# Reading a minibinder's interface with a LuxR family regulator

Our target comes from a bacterial LuxR family transcriptional regulator: MDQEKKHKLKQEYKQTPQPMGIFRLRNLVNHKILVGSSTSLDKKFNGLQMSLDSGVYPSKDLIRDWTEYGRESFVFEILDELEPRDVPDYQVKADLKALEELWLEKLKPFEERGYNWKNKNKYMAK

Our starting design is a minibinder of 69 residues: RRSIRRHVDMFLFFARGMESPESLNKAYPYVLRRLRIRFPPDSETAEEVADAEREIRRIYEALLERIRR

In silico complex, binder last:
């Protein structure tokens, strides 16, 4: 019976645009997370998969876990969406960065909790 | 959606547990900006927006005082 609910939810999800926002890549084995942002969430997930499959990503811990546990052990989740408005001087990238900083502070995906680095001036999940 | 109240909840969600004025000073103007973009000043909801802004400000000021104390 949950099968029909899952199918209906997938249909609704496919019909909903995937705009810009905040994502979480979650390791189901050890529960570590990577938090980041993208102006195109659909492109971001594909880009992450390609980067990690190629072993080219700033977080060596994430590359290691991706290689060891495999793609199927990770889930890409949208945490928040940022819908741009048609207003003068809308600075979508600045808003996206501000929202990402709020989520990083909320979830603290550093060290044992995740793959993000505390120092935002160095290797970030982008 | 147009839920004005959800912006107060959004501020609380991010601001609770913040331990520095620096963090609060990032969250407060961001939430106000999101509210004003969604509900422009000349909209029919202006009074409700002003009420929400005042509530967000009260929460912000209370949290700032708590951190400084």
């Amino acid at each position: 019976m949950d099968q029909e609910k899952k199918h209906k939810l997938k249909q609704e999800y496919k019909q909903t645009p995937q705009p810009m926002g905040i994502f979480r890549l979650r390791n189901l084995v050890n529960h570590k997370i990577l938090v980041g942002s993208s102006t195109s969430l659909d492109k971001k997930f594909n880009g992450l998969q390609m980067s990690l499959d190629s072993g080219v990503y700033p977080s060596k811990d994430l590359i290691r876990d991706w290689t060891e546990y495999g793609r199927e052990s990770f889930v890409f989740e949208i945490l928040d969406e940022l819908e741009p408005r048609d207003v003068p001087d809308y600075q979508v990238k600045a808003d996206l960065k501000a929202l990402e900083e709020l989520w990083l502070e909320k979830l603290k995906p550093f060290e044992e909790r995740g793959y993000n680095w505390k120092n935002k001036n160095k290797y970030m999940a982008k | 959606r147009r839920s004005i109240r959800r912006h107060v909840d959004m501020f609380l969600f991010f601001a609770r547990g913040m331990e520095s004025p620096e963090s609060l000073n990032k969250a407060y103007p961001y939430v106000l900006r999101r509210l004003r973009i969604r509900f422009p000043p000349d909209s029919e909801t202006a009074e409700e927006v002003a009420d929400a802004e005042r509530e967000i400000r009260r929460i912000y000021e209370a949290l700032l005082e708590r951190i400084r104390r």

The site centres on a target helix presenting D95, A98, L99, E101, L102, W103, E105 and K106. Beside it are D80, on a strand, and the loop residues L82, E83, R85, V87 and Y90. The binder meets this surface with its first two helices.

Every structure and outcome we discuss comes from computed models of the complex, not from measurement. We compare each mutant with the baseline, the best design up to that point.

## 1. R34K

Following R34K, the complex is predicted to be about equally stable. In the binder's second helix, R34 leans against the target's L82. Lysine keeps that contact and also reaches the target's D95, forming a salt bridge. So a new ion pair need not bring a gain, perhaps because water competes for both charges. We keep arginine.

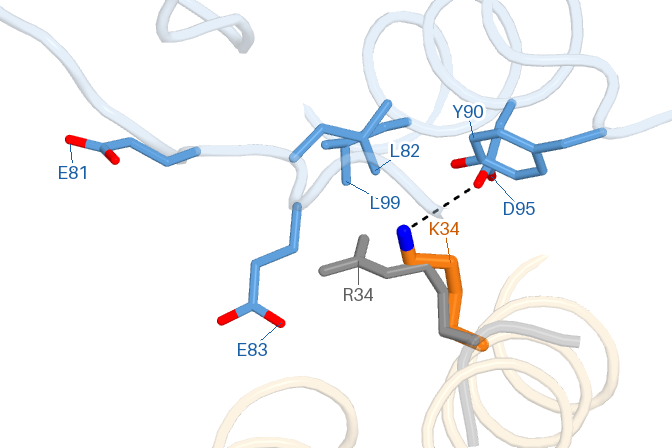
R34K near the target's L82, Y90 and D95, with the old side chain gray, the new one orange and target residues blue. The close-ups each come from a single predicted structure, whose polar contacts are dashed; the text goes by what most predictions agree on, which may be fewer bonds.

## 2. F14Y

Under F14Y, the modelled interface becomes neither stronger nor weaker. F14, in the binder's first helix, nestles against the target's L99, L102 and W103. Tyrosine preserves this and adds a hydrogen bond to the target's D80. Other contacts shift, with the binder's M18 meeting L102 and its F13 easing off K106. The hydroxyl seems tolerated, but the baseline stands.

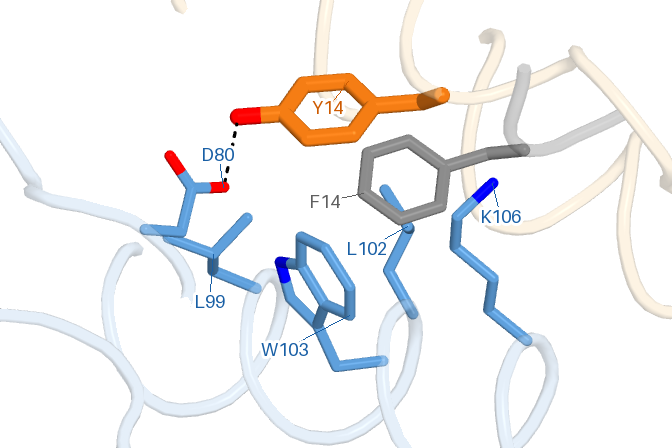
F14Y among the target's D80, L99, L102 and W103.

## 3. R16P

With R16P, the predicted affinity stays about where it was. This binder loop position makes no lasting contact with the target as either residue. Elsewhere, the binder's Y30 gains a hydrogen bond to the backbone of the target's D95, without evident benefit. The loop apparently accommodates proline's restricted backbone, but we leave the change behind.

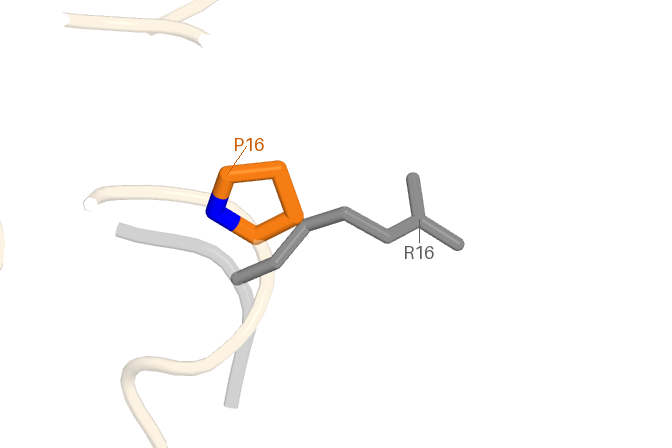
R16P, with no target residue close enough to draw.

## 4. F14M

According to the prediction, the F14M mutant binds worse than the baseline. The model cannot place it reliably on the target, so we have no new contacts to read. Methionine is hydrophobic but slim and flexible, and may cover the target's L99, L102 and W103 less well than a ring does.

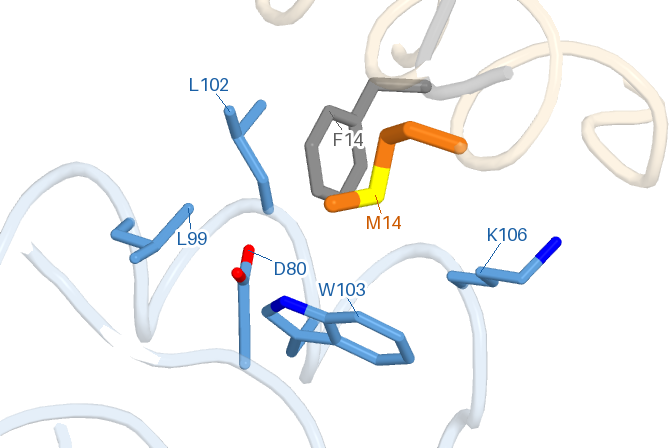
F14M beside the target's L99, L102 and W103.

## 5. F14L

Following F14L, the computed complex is less stable. Again its arrangement is uncertain. Leucine suits helices and keeps the position greasy, yet it lacks the reach and flat face that phenylalanine probably uses against the target's W103 and nearby leucines.

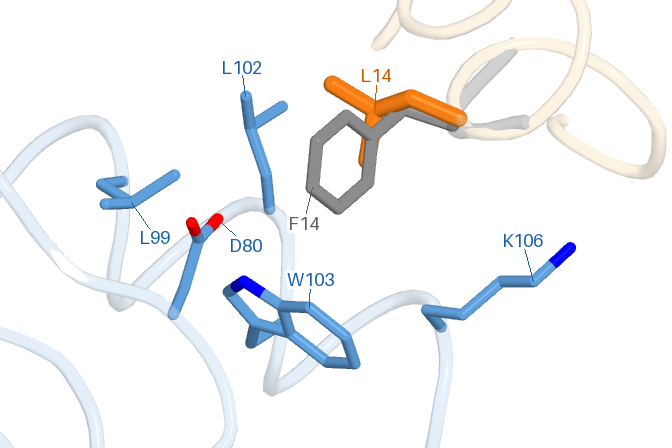
F14L laid onto the earlier design's pose, near the target's L99, L102 and W103.

## 6. F14I

Under F14I, we expect the interface to become weaker. Isoleucine, too, yields no trustworthy placement. Now look across the series: both aromatic residues serve, while methionine, leucine and isoleucine fall short. We can infer that this patch favors a ring over hydrophobicity alone, and F14 stays.

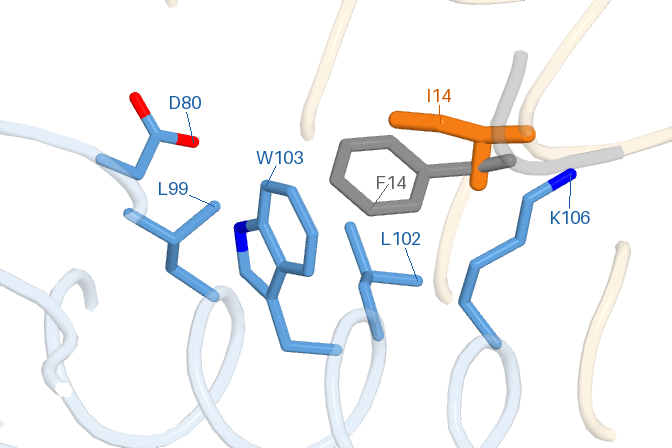
F14I superimposed on the earlier design's pose, with the target's L99, L102 and W103.

## 7. A27W

With A27W, the predicted affinity falls sharply. A27, in the binder's second helix, only grazes the target's L102, which might look like room to fill. But with tryptophan the model finds no convincing way to dock. Possibly the gap is far too small for that ring system.

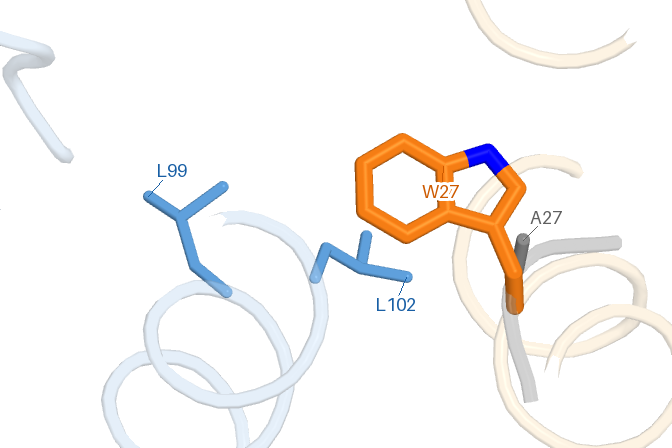
A27W laid onto the earlier design's pose, beside the target's L99 and L102.

## 8. A27E

According to the prediction, the A27E mutant binds far worse than the baseline. Its position on the target is likewise unresolved. Glutamate would bring both added length and a charge up against the target's nonpolar L102. Since two very different larger residues fare badly, tight space is a plausible shared cause. We keep alanine.

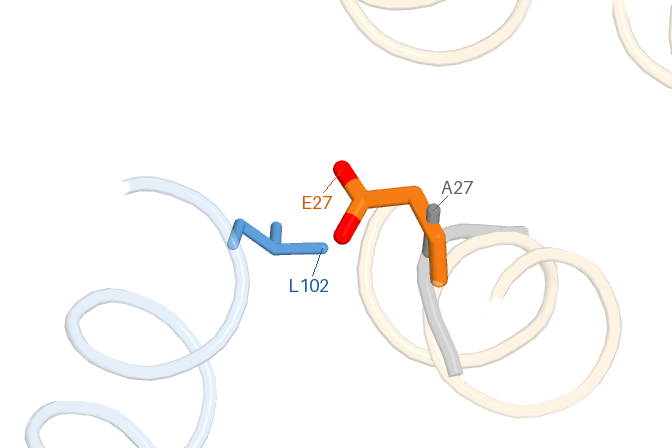
A27E superimposed on the earlier design's pose, next to the target's L102.

## 9. Y30F

Following Y30F, the complex is predicted to be more stable. This ring on the binder's second helix lies against the target's D95, A98, L99 and L102 both before and after, so the contacts do not explain the gain. One possibility is that tyrosine's hydroxyl is costly to bury on a largely nonpolar surface. Y30F enters the baseline.

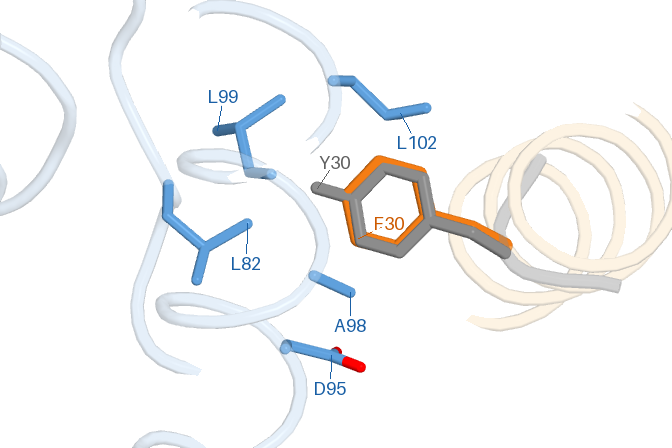
Y30F against the target's D95, A98, L99 and L102.

## 10. R34Q

Under R34Q, the modelled interface becomes stronger. In the current baseline, the binder's R34 touches the target's L82 and hydrogen-bonds to Y90, but sits near the like-charged R85. Glutamine trades all this for a hydrogen bond to D95. Recall that lysine also reached D95, without a gain. Shedding positive charge near R85 may therefore be what helps. We carry R34Q forward.

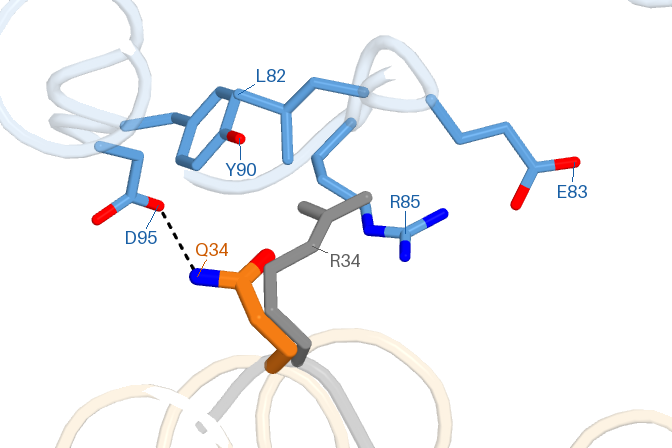
R34Q amid the target's L82, R85, Y90 and D95.

## 11. R33Y

With R33Y, the computed affinity falls. The binder's R33, next door in the same helix, forms a salt bridge with the target's D95. Tyrosine still rests against D95 and hydrogen-bonds to it, but has no charge. The ion pair seems to be worth more than its neutral substitute, so arginine remains.

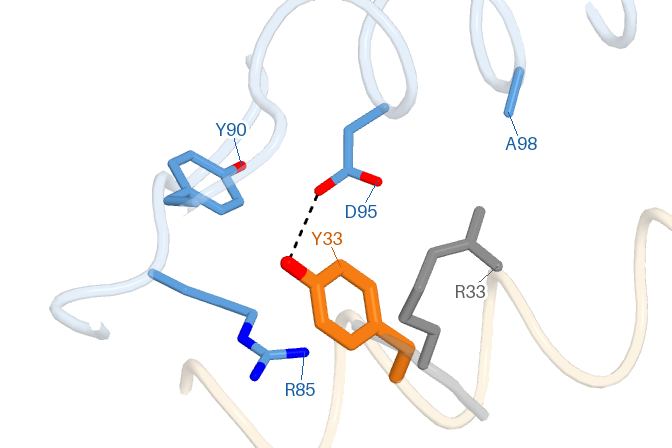
R33Y by the target's D95, with R85, Y90 and A98 nearby.

## 12. K26R

According to the prediction, the K26R mutant binds much as the baseline does. K26, in the binder's second helix, just brushes the target's L102, whereas arginine forms a salt bridge with E105. That pairing may be too exposed to add much, and we keep lysine.

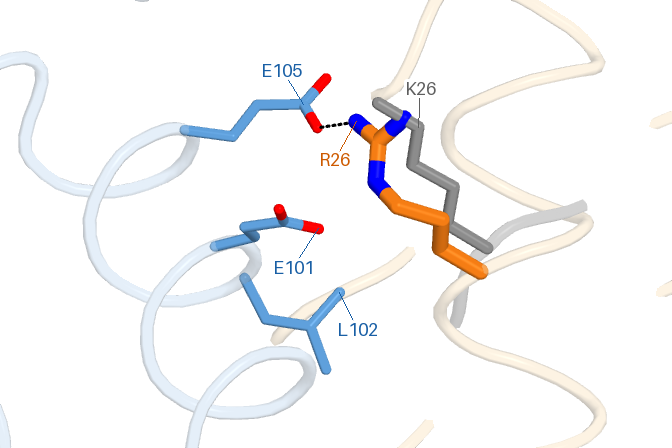
K26R near the target's E101, L102 and E105.

## 13. S23M+P29D+I37V

Following S23M+P29D+I37V, the modelled complex is more stable. All three changes lie in the binder's second helix. S23 hydrogen-bonds to the target's E105, while methionine lies along both E105 and L102. Position 29 stays clear of the target, and valine keeps isoleucine's contacts with the target's R85 and Y90. The binder's A27 also settles against L102.

Better coverage of L102 could help, as could removing a proline from a helix, but we cannot separate the contributions. All three join the baseline.

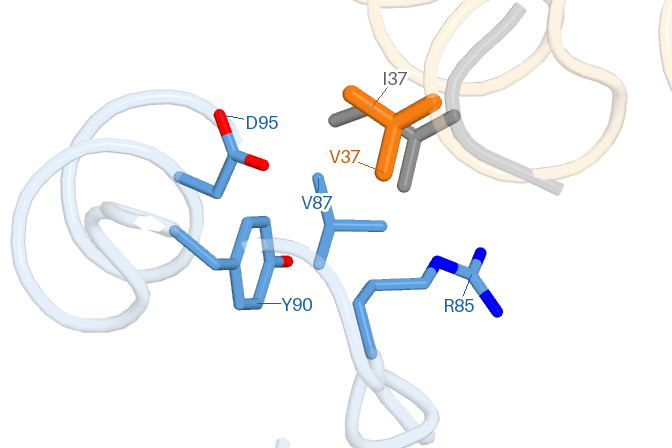
The I37V change beside the target's R85, V87, Y90 and D95.

## 14. F13M+F14Y+R33H

Under F13M+F14Y+R33H, the predicted interface becomes much weaker. In the binder's first helix, F13 rests against the target's W103 and K106. Methionine keeps the W103 contact and a backbone hydrogen bond to K106, but loses the packing against that lysine. Y14 again reaches the target's D80, and H33 offers D95 a hydrogen bond in place of the salt bridge.

F14Y alone was neutral in an earlier baseline, which makes us suspect the other two changes, though neither is isolated. We adopt none of them.

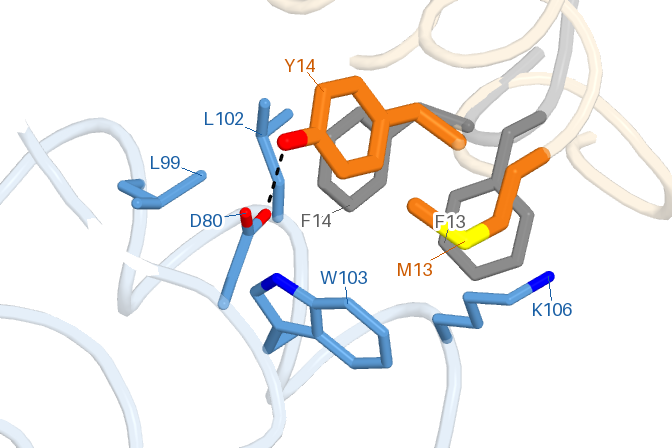
F13M and F14Y with the target's D80, L99, L102, W103 and K106.

## 15. D9R

With D9R, the expected affinity is essentially unchanged. Neither residue at this spot in the binder's first helix holds a contact with the target, which is presumably why even a charge reversal passes unnoticed. D9 stays.

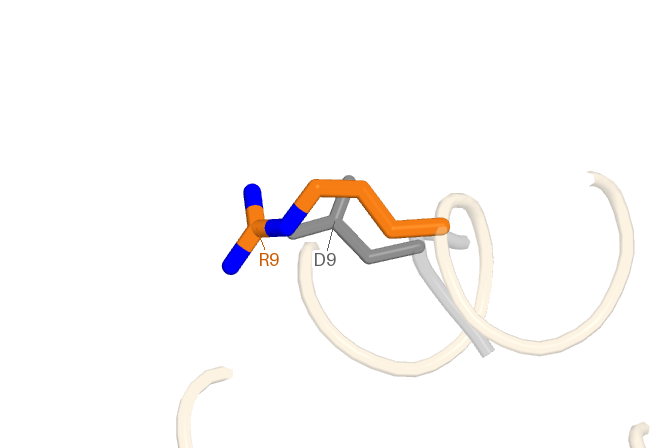
D9R, with no target residue near enough to show.

## 16. R38Q

According to the prediction, the R38Q mutant binds about as well as the baseline. R38, in the binder's second helix, forms a salt bridge with the target's E83 while pressing against the positive R85. Glutamine gives up the bridge and only skims R85. Lost attraction and relieved repulsion may roughly cancel, and we retain arginine.

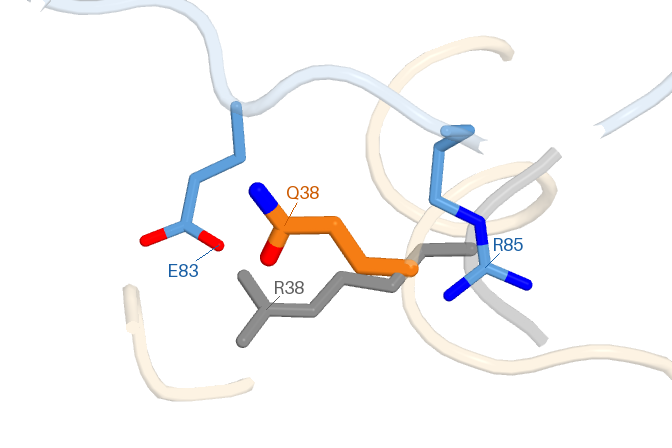
R38Q next to the target's E83 and R85.

## 17. R33S

Following R33S, the computed complex is less stable. The short serine no longer engages the target, so the salt bridge to D95 disappears, and the binder's Q34 loses its hydrogen bond to D95 as well. Together with the tyrosine mutant, this suggests that position 33 needs a long, positive side chain. R33 stays.

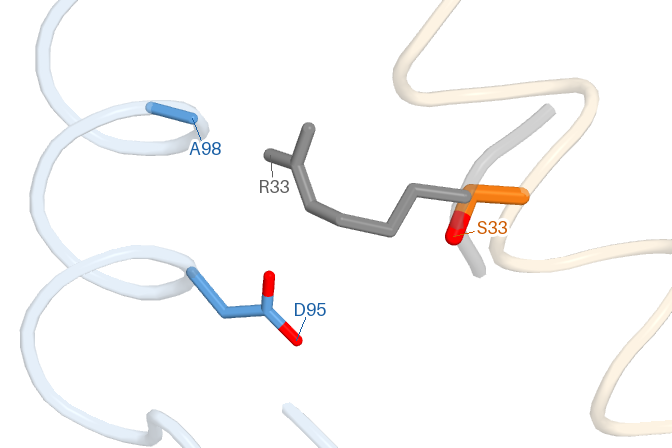
R33S opposite the target's D95 and A98.

## 18. V31A

Under V31A, the modelled interface becomes neither stronger nor weaker. Neither side chain, here in the binder's second helix, engages the target. The binder's R33 moves against the target's D95, while its A27 slips off L102. These small shifts bring no net change, so we keep valine.

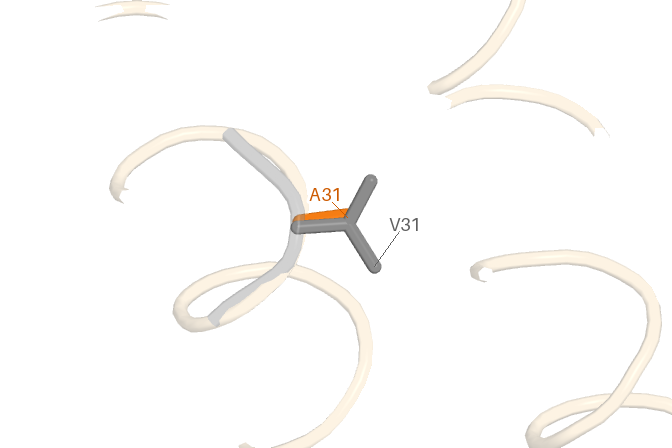
V31A, with no target residue within drawing range.

## 19. F30R

With F30R, the predicted affinity falls steeply. The binder's F30 spans the target's D95, A98, L99 and L102. Arginine keeps only L99 and extends to a salt bridge with D80. That ion pair apparently cannot repay the lost nonpolar packing, and phenylalanine remains.

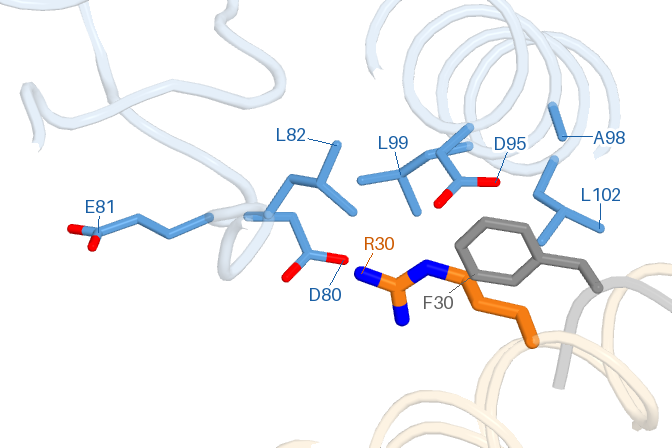
F30R among the target's D80, D95, A98, L99 and L102.

## What the target asks of a binder

Our best design carries S23M+P29D+Y30F+R34Q+I37V. Its interface is modelled with confidence, and it is predicted to bind far better than the starting design.

Here is its sequence: RRSIRRHVDMFLFFARGMESPEMLNKAYDFVLRQLRVRFPPDSETAEEVADAEREIRRIYEALLERIRR

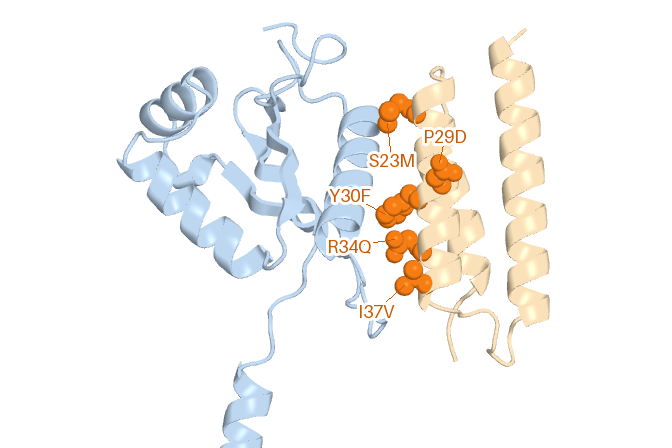
The final complex, with the target pale blue, the binder pale orange and side chains that differ from the start as orange spheres.

The predictions favor a binder that covers the nonpolar face of the target's helix, from A98 and L99 to L102 and W103. That means an aromatic ring at binder position 14, phenylalanine at 30 and a small residue at 27. F13 extends the cover to the target's K106, and M23 adds contact with L102, though neither position is tested alone.

Around this core, the models favor arginine at binder position 33 and neutral glutamine at 34, both directed at the target's D95. The binder's V37 meets the target's R85 and Y90. Its K26 and R38 pair with the target's E101 and E83 in the final model, but each tolerates the replacement tried.

The predictions argue against aliphatic residues at binder position 14, bulk or charge at 27, and losing the positive charge at 33. They also warn us against trading the ring at 30 for a salt bridge: on this target, new ion pairs seem to offer little, while the snug nonpolar core appears to carry the interface.